# Design review: a nanobody against a bacterial DUF2023 domain-containing protein

The starting design is a 123-residue nanobody that sits across a strand of its target, a bacterial DUF2023 domain-containing protein, and reaches the neighboring helices.

Target sequence: MELFKNLIYEYKKGMRDLALYTCESDLVEEFIIILEKMKIQYLFINLPKNKSNLFFGNPFCLEIVRRFSNKELSKLSPYEDFILGIMLGYSRNEQYHRVLSRI

Starting nanobody: QVQLQESGGGLVQAGDSLRLSCAASGRTVIPALMGWFRQAPGKEREFVAASATGSIIADSVKGRFTISRNNAKNTVYLQMNSLKPEDTAVYYCVAAELYRPETSESEEGFDYWGQGTQVTVSS

Here is the predicted structure of the unmutated complex.
């Protein structure tokens, strides 16, 4: 819960455009209730082993994620993976090296 | 692609109840918002209800209709009580993968539409 609320704080302050929070699938409703009360856009994806990826933030970032070719992030194309890493605010230099090593 | 399959429509008498169901299938992304629109003969489509974790009910049916959802089955239900002849319409199931609070009652807020199911209420 503390990590999740920090992601919301960073988004509301303009420090990140897109957040990803991974939780147990049976707990995801608790988190989406919070996002709905705050009128924050989101989507979530159920994964194996009772896990869910909850994306929230900028509507354009969410639409890009919704259009990805695969629900499993490990199976994204190198360019999709790069786009995601940039949107999530990961180290840009690491993302440049990562995508170039995979194409 | 999300595919929506409505069921439960039919012909009923005024004052009766009817329960519509809609199941979503296709991609593994769970629709954040599911709901219902309706279109009466000669009229524009109008919002009826939508469900995320809470419910949104159109004023014209508030107190008579309720919406509920079973996420395990990816299914939304519209319980229609005290039906009136003016409720006669084709009822369309709708879904959106993203929760878009600003358009949750607008046609533009929904990405997927069912084929529709006829509800006819005779006097």

All structures and binding outcomes here are computed predictions, with no measurements behind them. Numbering is sequential along each chain rather than by an antibody scheme, and residues belong to the binder unless marked as the target's.

In CDR1, Val29, Ile30 and Ala32 lie against target Ile45, Phe44 and Tyr42, respectively. In CDR2, Thr53 meets the helix bearing target Glu36. In CDR3, Tyr99 pairs its backbone with target Tyr42, while Glu97 and Arg100 form salt bridges with target Arg66 and Glu63.

## Round 1: L98I

Leu98 in CDR3 rests against target Leu43, Leu62 and Arg66. The prediction for L98I is a large improvement over the starting design, and the variant becomes the template for further substitutions.

Ile98 touches the same residues, so the contacts alone do not explain the gain. Branching nearer the backbone may fit this mostly hydrophobic patch better or steady the loop.

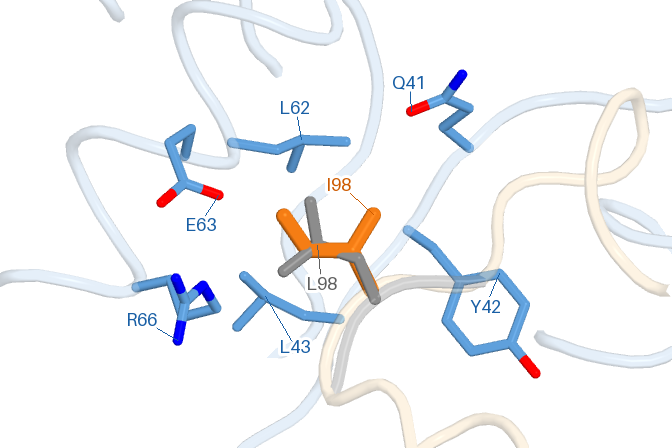
L98I, with the old side chain gray, the new one orange and target residues, including Leu43, Leu62 and Arg66, blue. Throughout, dashed lines are the polar contacts of just the one model drawn; the description keeps to bonds found in a majority of the models.

## Round 2: A52V

Ala52 in CDR2 only grazes target Glu36 and Tyr42. Taken on its own, A52V appears to disfavor predicted binding, and the template stands.

Val52 now presses against target Glu36. The added methyl groups may crowd that carboxylate without offering it a polar partner.

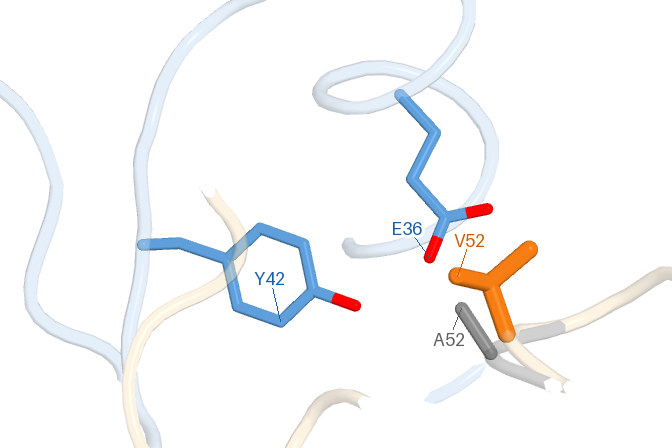
A52V beside target Glu36 and Tyr42.

## Round 3: T28Y/T53V/D111G

Thr28 in CDR1 touches target Lys71. Thr53 lies against target Ile32, Ile33 and Glu36, hydrogen bonding to the last, and Asp111 in CDR3 brushes target Arg66. The expected effect of T28Y/T53V/D111G is stronger binding, and all three substitutions enter the template.

Tyr28 spans target Ile45, Asn70 and Lys71 and hydrogen bonds to the backbone of target Phe68 and Asn70. Val53 meets target Glu29, Ile32 and Ile33, keeping only its backbone bond to target Glu36. Gly111 makes no lasting contact. Nearby, Val29 reaches target Leu43, and Ile30 pairs its backbone with target Phe44. The ring's reach and valine's match to the isoleucines are plausible causes, but the credit cannot be divided.

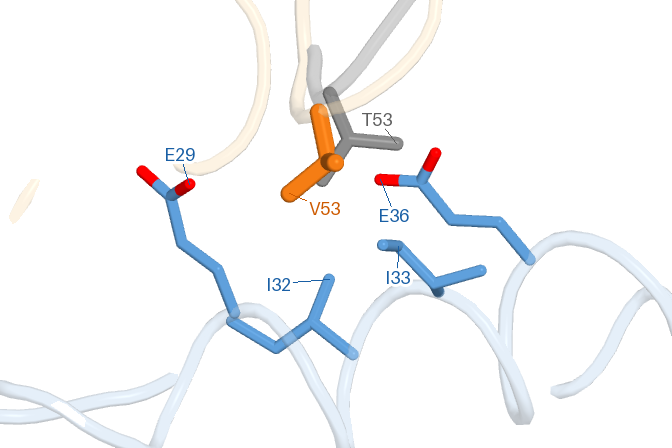
T53V beside target Glu29, Ile32, Ile33 and Glu36.

## Round 4: Y28N

Tyr28 links target Ile45 to the target loop running from Phe68 to Lys71. Predicted affinity with Y28N declines from the template, so tyrosine stays.

Asn28 touches only target Lys71, and Val29 loses target Leu43. Asparagine is probably too short to cover the hydrophobic surface and reach the loop backbone.

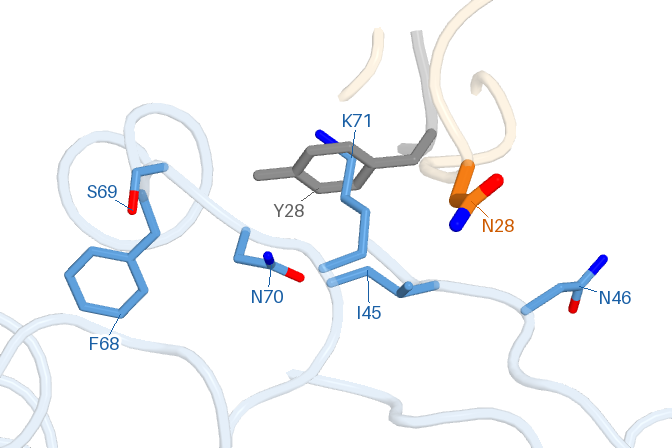
Y28N beside target Ile45, Phe68, Asn70 and Lys71.

## Round 5: I30N/Y99I/Y112N

Ile30 and Tyr99 make both backbone and packing contacts with target Phe44 and Tyr42, respectively. Tyr99 also meets target Glu36, while Tyr112 in CDR3 skims target Arg66. Taken together, the substitutions appear to disfavor predicted binding strongly and are dropped.

No reliable bound arrangement emerges. Altering both residues that pair with the target strand may be responsible, though none of the substitutions is isolated.

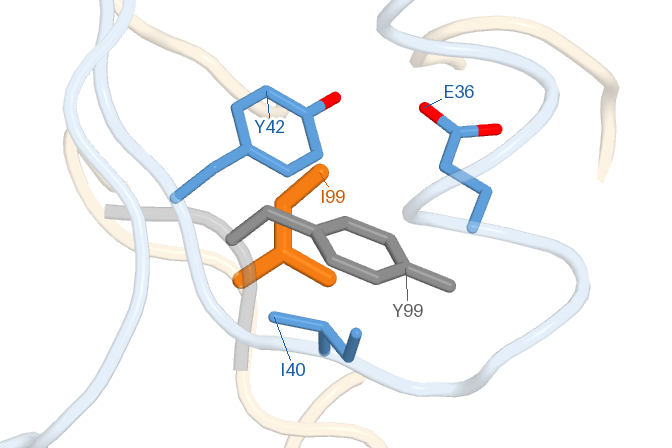
Y99I, overlaid on the template's pose, beside target Glu36, Ile40 and Tyr42.

## Round 6: R100D

Arg100 lies against target Gln41, hydrogen bonds to it and forms a salt bridge with target Glu63. The expected effect of R100D is much weaker binding, so arginine is retained.

The variant cannot be placed with confidence. Aspartate is shorter and reverses the charge, probably turning attraction to target Glu63 into repulsion.

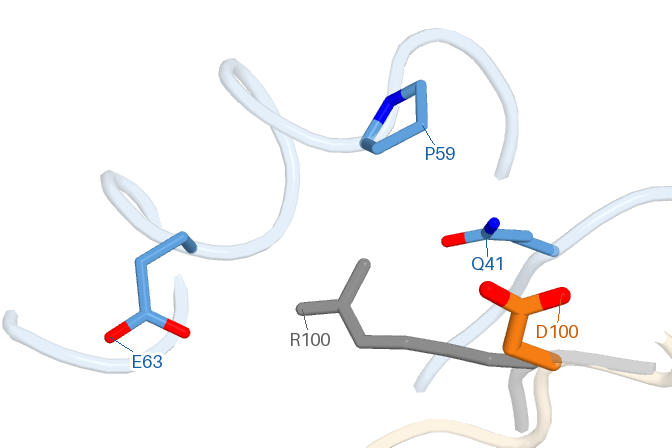
R100D, overlaid on the template's pose, beside target Gln41, Pro59 and Glu63.

## Round 7: A32M

Ala32 in CDR1 sits against target Tyr42. Predicted affinity with A32M falls far below that of the template, which is kept.

The modelled complex is too uncertain to yield contacts. A space that suits one methyl group probably cannot hold methionine.

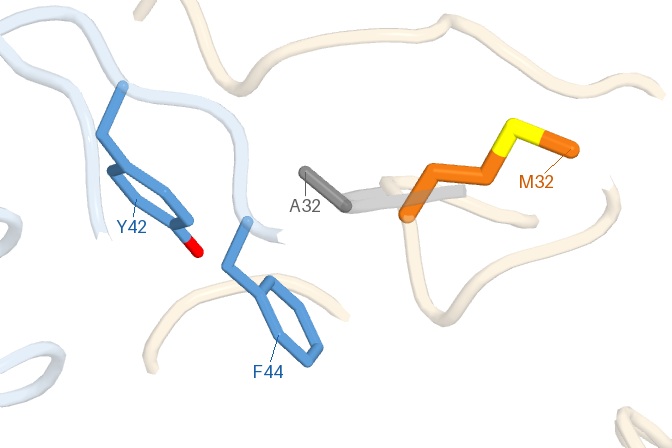
A32M, overlaid on the template's pose, beside target Tyr42 and Phe44.

## Round 8: E97H

Glu97 lies along target Arg66 and pairs with its charge. By itself, E97H appears to disfavor modelled binding strongly and is not kept.

His97 still touches target Arg66, but the salt bridge is gone. Arg27 also loses its hydrogen bond to that residue's backbone, and Tyr28 leaves target Ile45. A mostly neutral histidine seems unable to replace the negative charge.

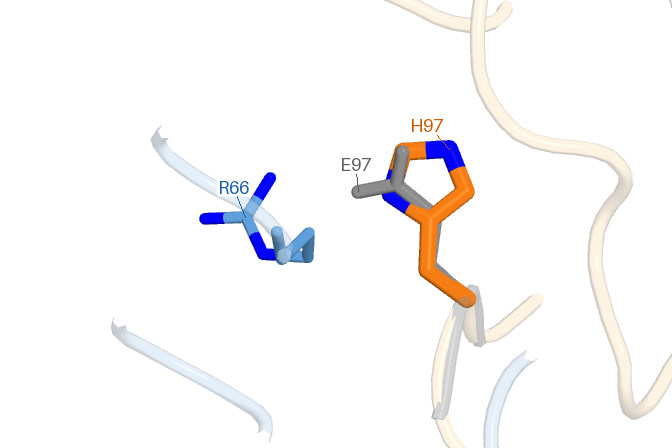
E97H beside target Arg66.

## Round 9: E97Y

Glu97, the salt-bridge partner of target Arg66, now becomes tyrosine. The computed effect of E97Y is much weaker binding, and glutamate remains.

There is no dependable placement on the target. Aromatic rings can stack against arginine, but this result and E97H both suggest that the carboxylate matters more.

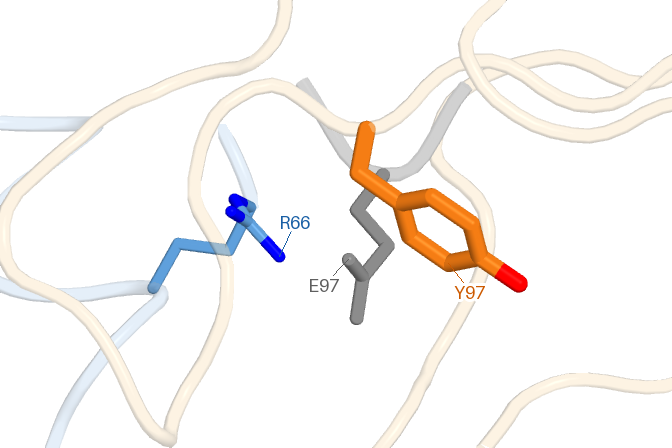
E97Y, overlaid on the template's pose, beside target Arg66.

## Round 10: G54Y

Gly54 in CDR2 hydrogen bonds through its backbone to target Glu36. The affinity prediction for G54Y is a decline, leaving the template unchanged.

Tyr54 keeps the bond and leans on target Glu36 and Lys37, and Val53 also gains packing against target Glu36. However, framework Asn71 loses a hydrogen bond to target Glu29. The ring may shift the binder along this helix at a cost that the extra packing does not repay.

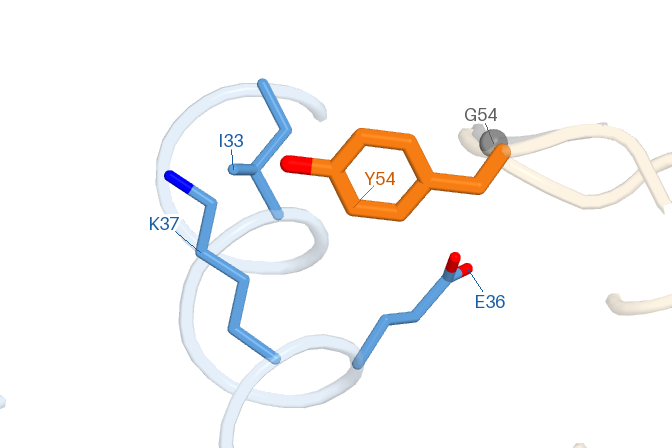
G54Y beside target Ile33, Glu36 and Lys37.

## Round 11: I30M/G54W/Y99V

Ile30 pairs with target Phe44, Gly54 bonds to target Glu36, and Tyr99 contacts target Glu36 and Tyr42. As a set, I30M/G54W/Y99V appears to disfavor predicted binding and is set aside.

Met30 and Val99 preserve the backbone pairing, and Met30 adds target Asn46. Target Glu36 loses its packing with position 99 and its bonds to positions 53 and 54, though Pro101 now reaches it. The bond from Asn71 to target Glu29 also goes. As with G54Y, bulk may displace CDR2, but the other substitutions could contribute.

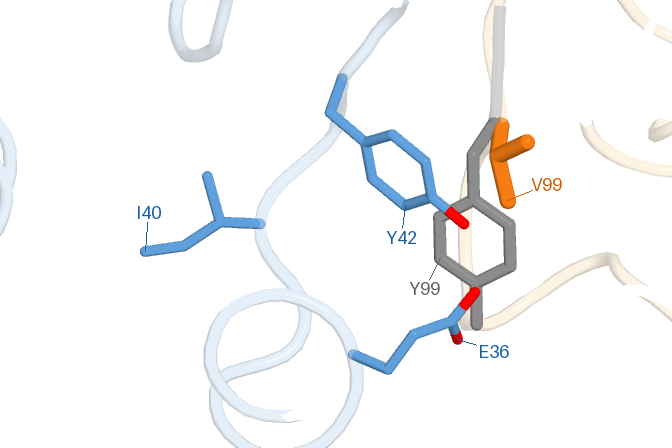
Y99V beside target Glu36, Ile40 and Tyr42.

## Round 12: Y28S/Y99A/R100N

Tyr28 engages target Ile45 and the loop around target Asn70, Tyr99 meets target Glu36 and Tyr42, and Arg100 holds target Gln41 and Glu63. Binding is expected to get much weaker with Y28S/Y99A/R100N, so the template holds.

Ser28 scarcely reaches target Lys71, Ala99 keeps only target Tyr42, and Asn100 touches target Gln41 without the hydrogen bond or salt bridge. Val29 loses its packing and Ile30 its backbone pairing. Shortening these side chains together probably loosens both CDR1 and CDR3.

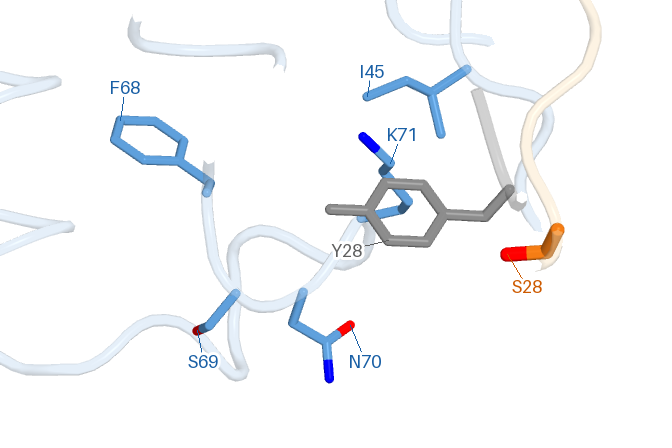
Y28S beside target Ile45, Phe68, Asn70 and Lys71.

## Round 13: V29F/E97W/I98Q

Val29 contacts target Leu43 and Ile45, Glu97 pairs with target Arg66, and Ile98 covers target Leu43, Leu62 and Arg66. Computed affinity for V29F/E97W/I98Q drops steeply from the template, and nothing carries forward.

No trustworthy complex results. Losing Glu97 could suffice, judging by rounds 8 and 9, while bulk at position 29 and a polar amide at 98 may add to the cost.

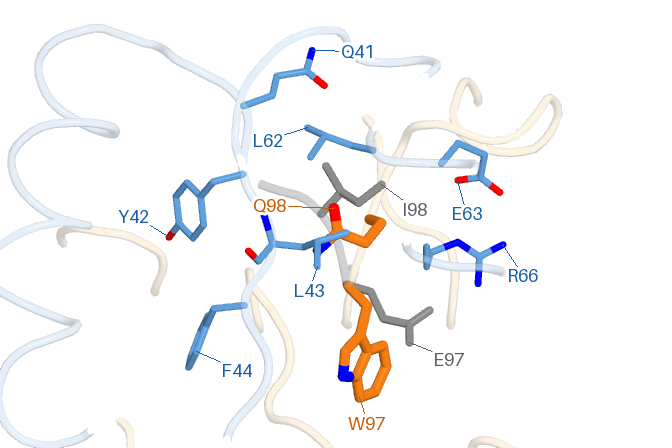
E97W/I98Q, overlaid on the template's pose, beside target Leu43, Leu62 and Arg66.

## Round 14: R27G

Arg27 in CDR1 hydrogen bonds to the backbone of target Arg66, bringing two positive charges close. Taken on its own, R27G appears roughly neutral for predicted binding, and the template keeps arginine.

Gly27 has no persistent contact. Losing the hydrogen bond and relieving the repulsion may approximately cancel.

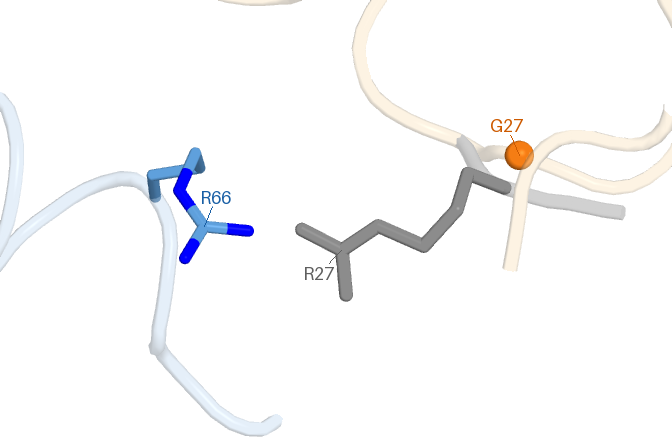
R27G beside target Arg66.

## Round 15: V29A/I30G/Y99F

Val29 and Ile30 cover the target strand from Leu43 to Ile45, and Tyr99 lies against target Glu36 and Tyr42. The modelled effect of V29A/I30G/Y99F is weaker binding, and the set is not adopted.

Phe99 reproduces the tyrosine's contacts. Ala29 disengages, Gly30 loses its backbone pairing and only brushes target Phe44, and Tyr28 leaves target Ile45. This points toward trimming CDR1 as the cause, without showing that Y99F is harmless.

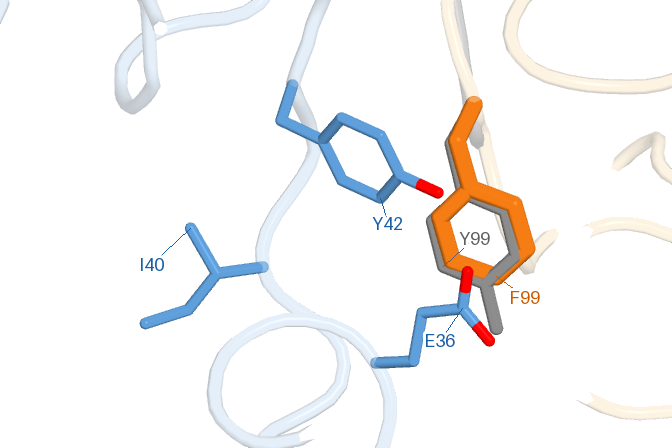
Y99F beside target Glu36, Ile40 and Tyr42.

## Round 16: G54S

Gly54 offers target Glu36 only a backbone hydrogen bond. Predicted affinity with G54S improves over the template, and serine is carried forward.

Ser54 keeps that bond and adds one from its side chain to the same glutamate. A small hydroxyl donor probably suits the carboxylate without the displacement suspected for tyrosine and tryptophan.

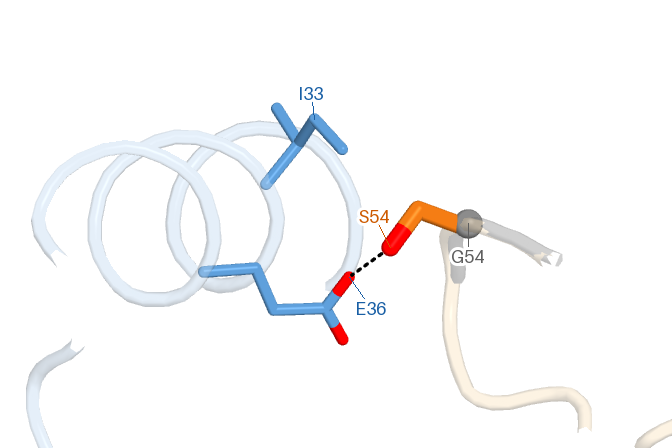
G54S beside target Ile33 and Glu36.

## Round 17: Y99H

Tyr99 rests on target Glu36 and Tyr42 and pairs with the latter's backbone. Alone, Y99H appears to disfavor computed binding strongly, so tyrosine stays.

The variant finds no convincing position on the target. Size alone is an unlikely explanation, since variants carrying valine or alanine here still dock. The polar imidazole may suit the site poorly, but there are no contacts to confirm this.

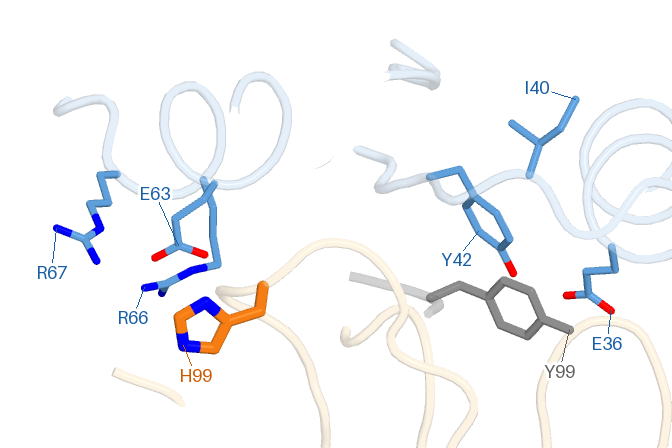
Y99H, overlaid on the template's pose, beside target Glu36, Ile40 and Tyr42.

## The final design and what the target wants

The best design is that of round 16, carrying T28Y/T53V/G54S/L98I/D111G. Its predicted binding is far better than that of the starting design, and its interface is modelled with confidence.

Final nanobody: QVQLQESGGGLVQAGDSLRLSCAASGRYVIPALMGWFRQAPGKEREFVAASAVSSIIADSVKGRFTISRNNAKNTVYLQMNSLKPEDTAVYYCVAAEIYRPETSESEEGFGYWGQGTQVTVSS

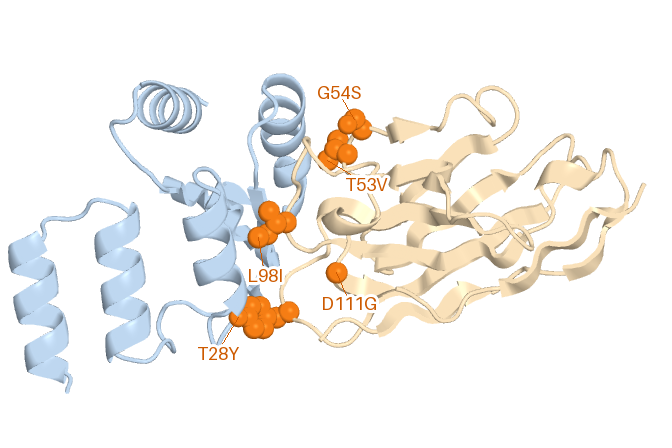
The final complex, with the target pale blue, the binder pale orange and side chains that differ from the start as orange spheres.

The predictions favor a binder that pairs its backbone with target Phe44 and Tyr42 through Ile30 and Tyr99, and surrounds that pairing with hydrophobic contact. Isoleucine is preferred to leucine at position 98, Val29 covers target Leu43 and Ile45, and Tyr28 extends the interface to the loop around target Asn70.

On the helices, they favor matched chemistry: acidic Glu97 for target Arg66, basic Arg100 for target Glu63, and a small hydrogen-bond donor, Ser54, for target Glu36. Val53 fits against target Ile32 and Ile33, although its separate value, like that of Gly111, is untested. Position 27 tolerates losing its side chain.

The predictions argue against enlarging Ala32 or Ala52, placing a large ring at position 54, shortening the side chains at positions 28 to 30, putting histidine at 99, or giving up either CDR3 salt bridge.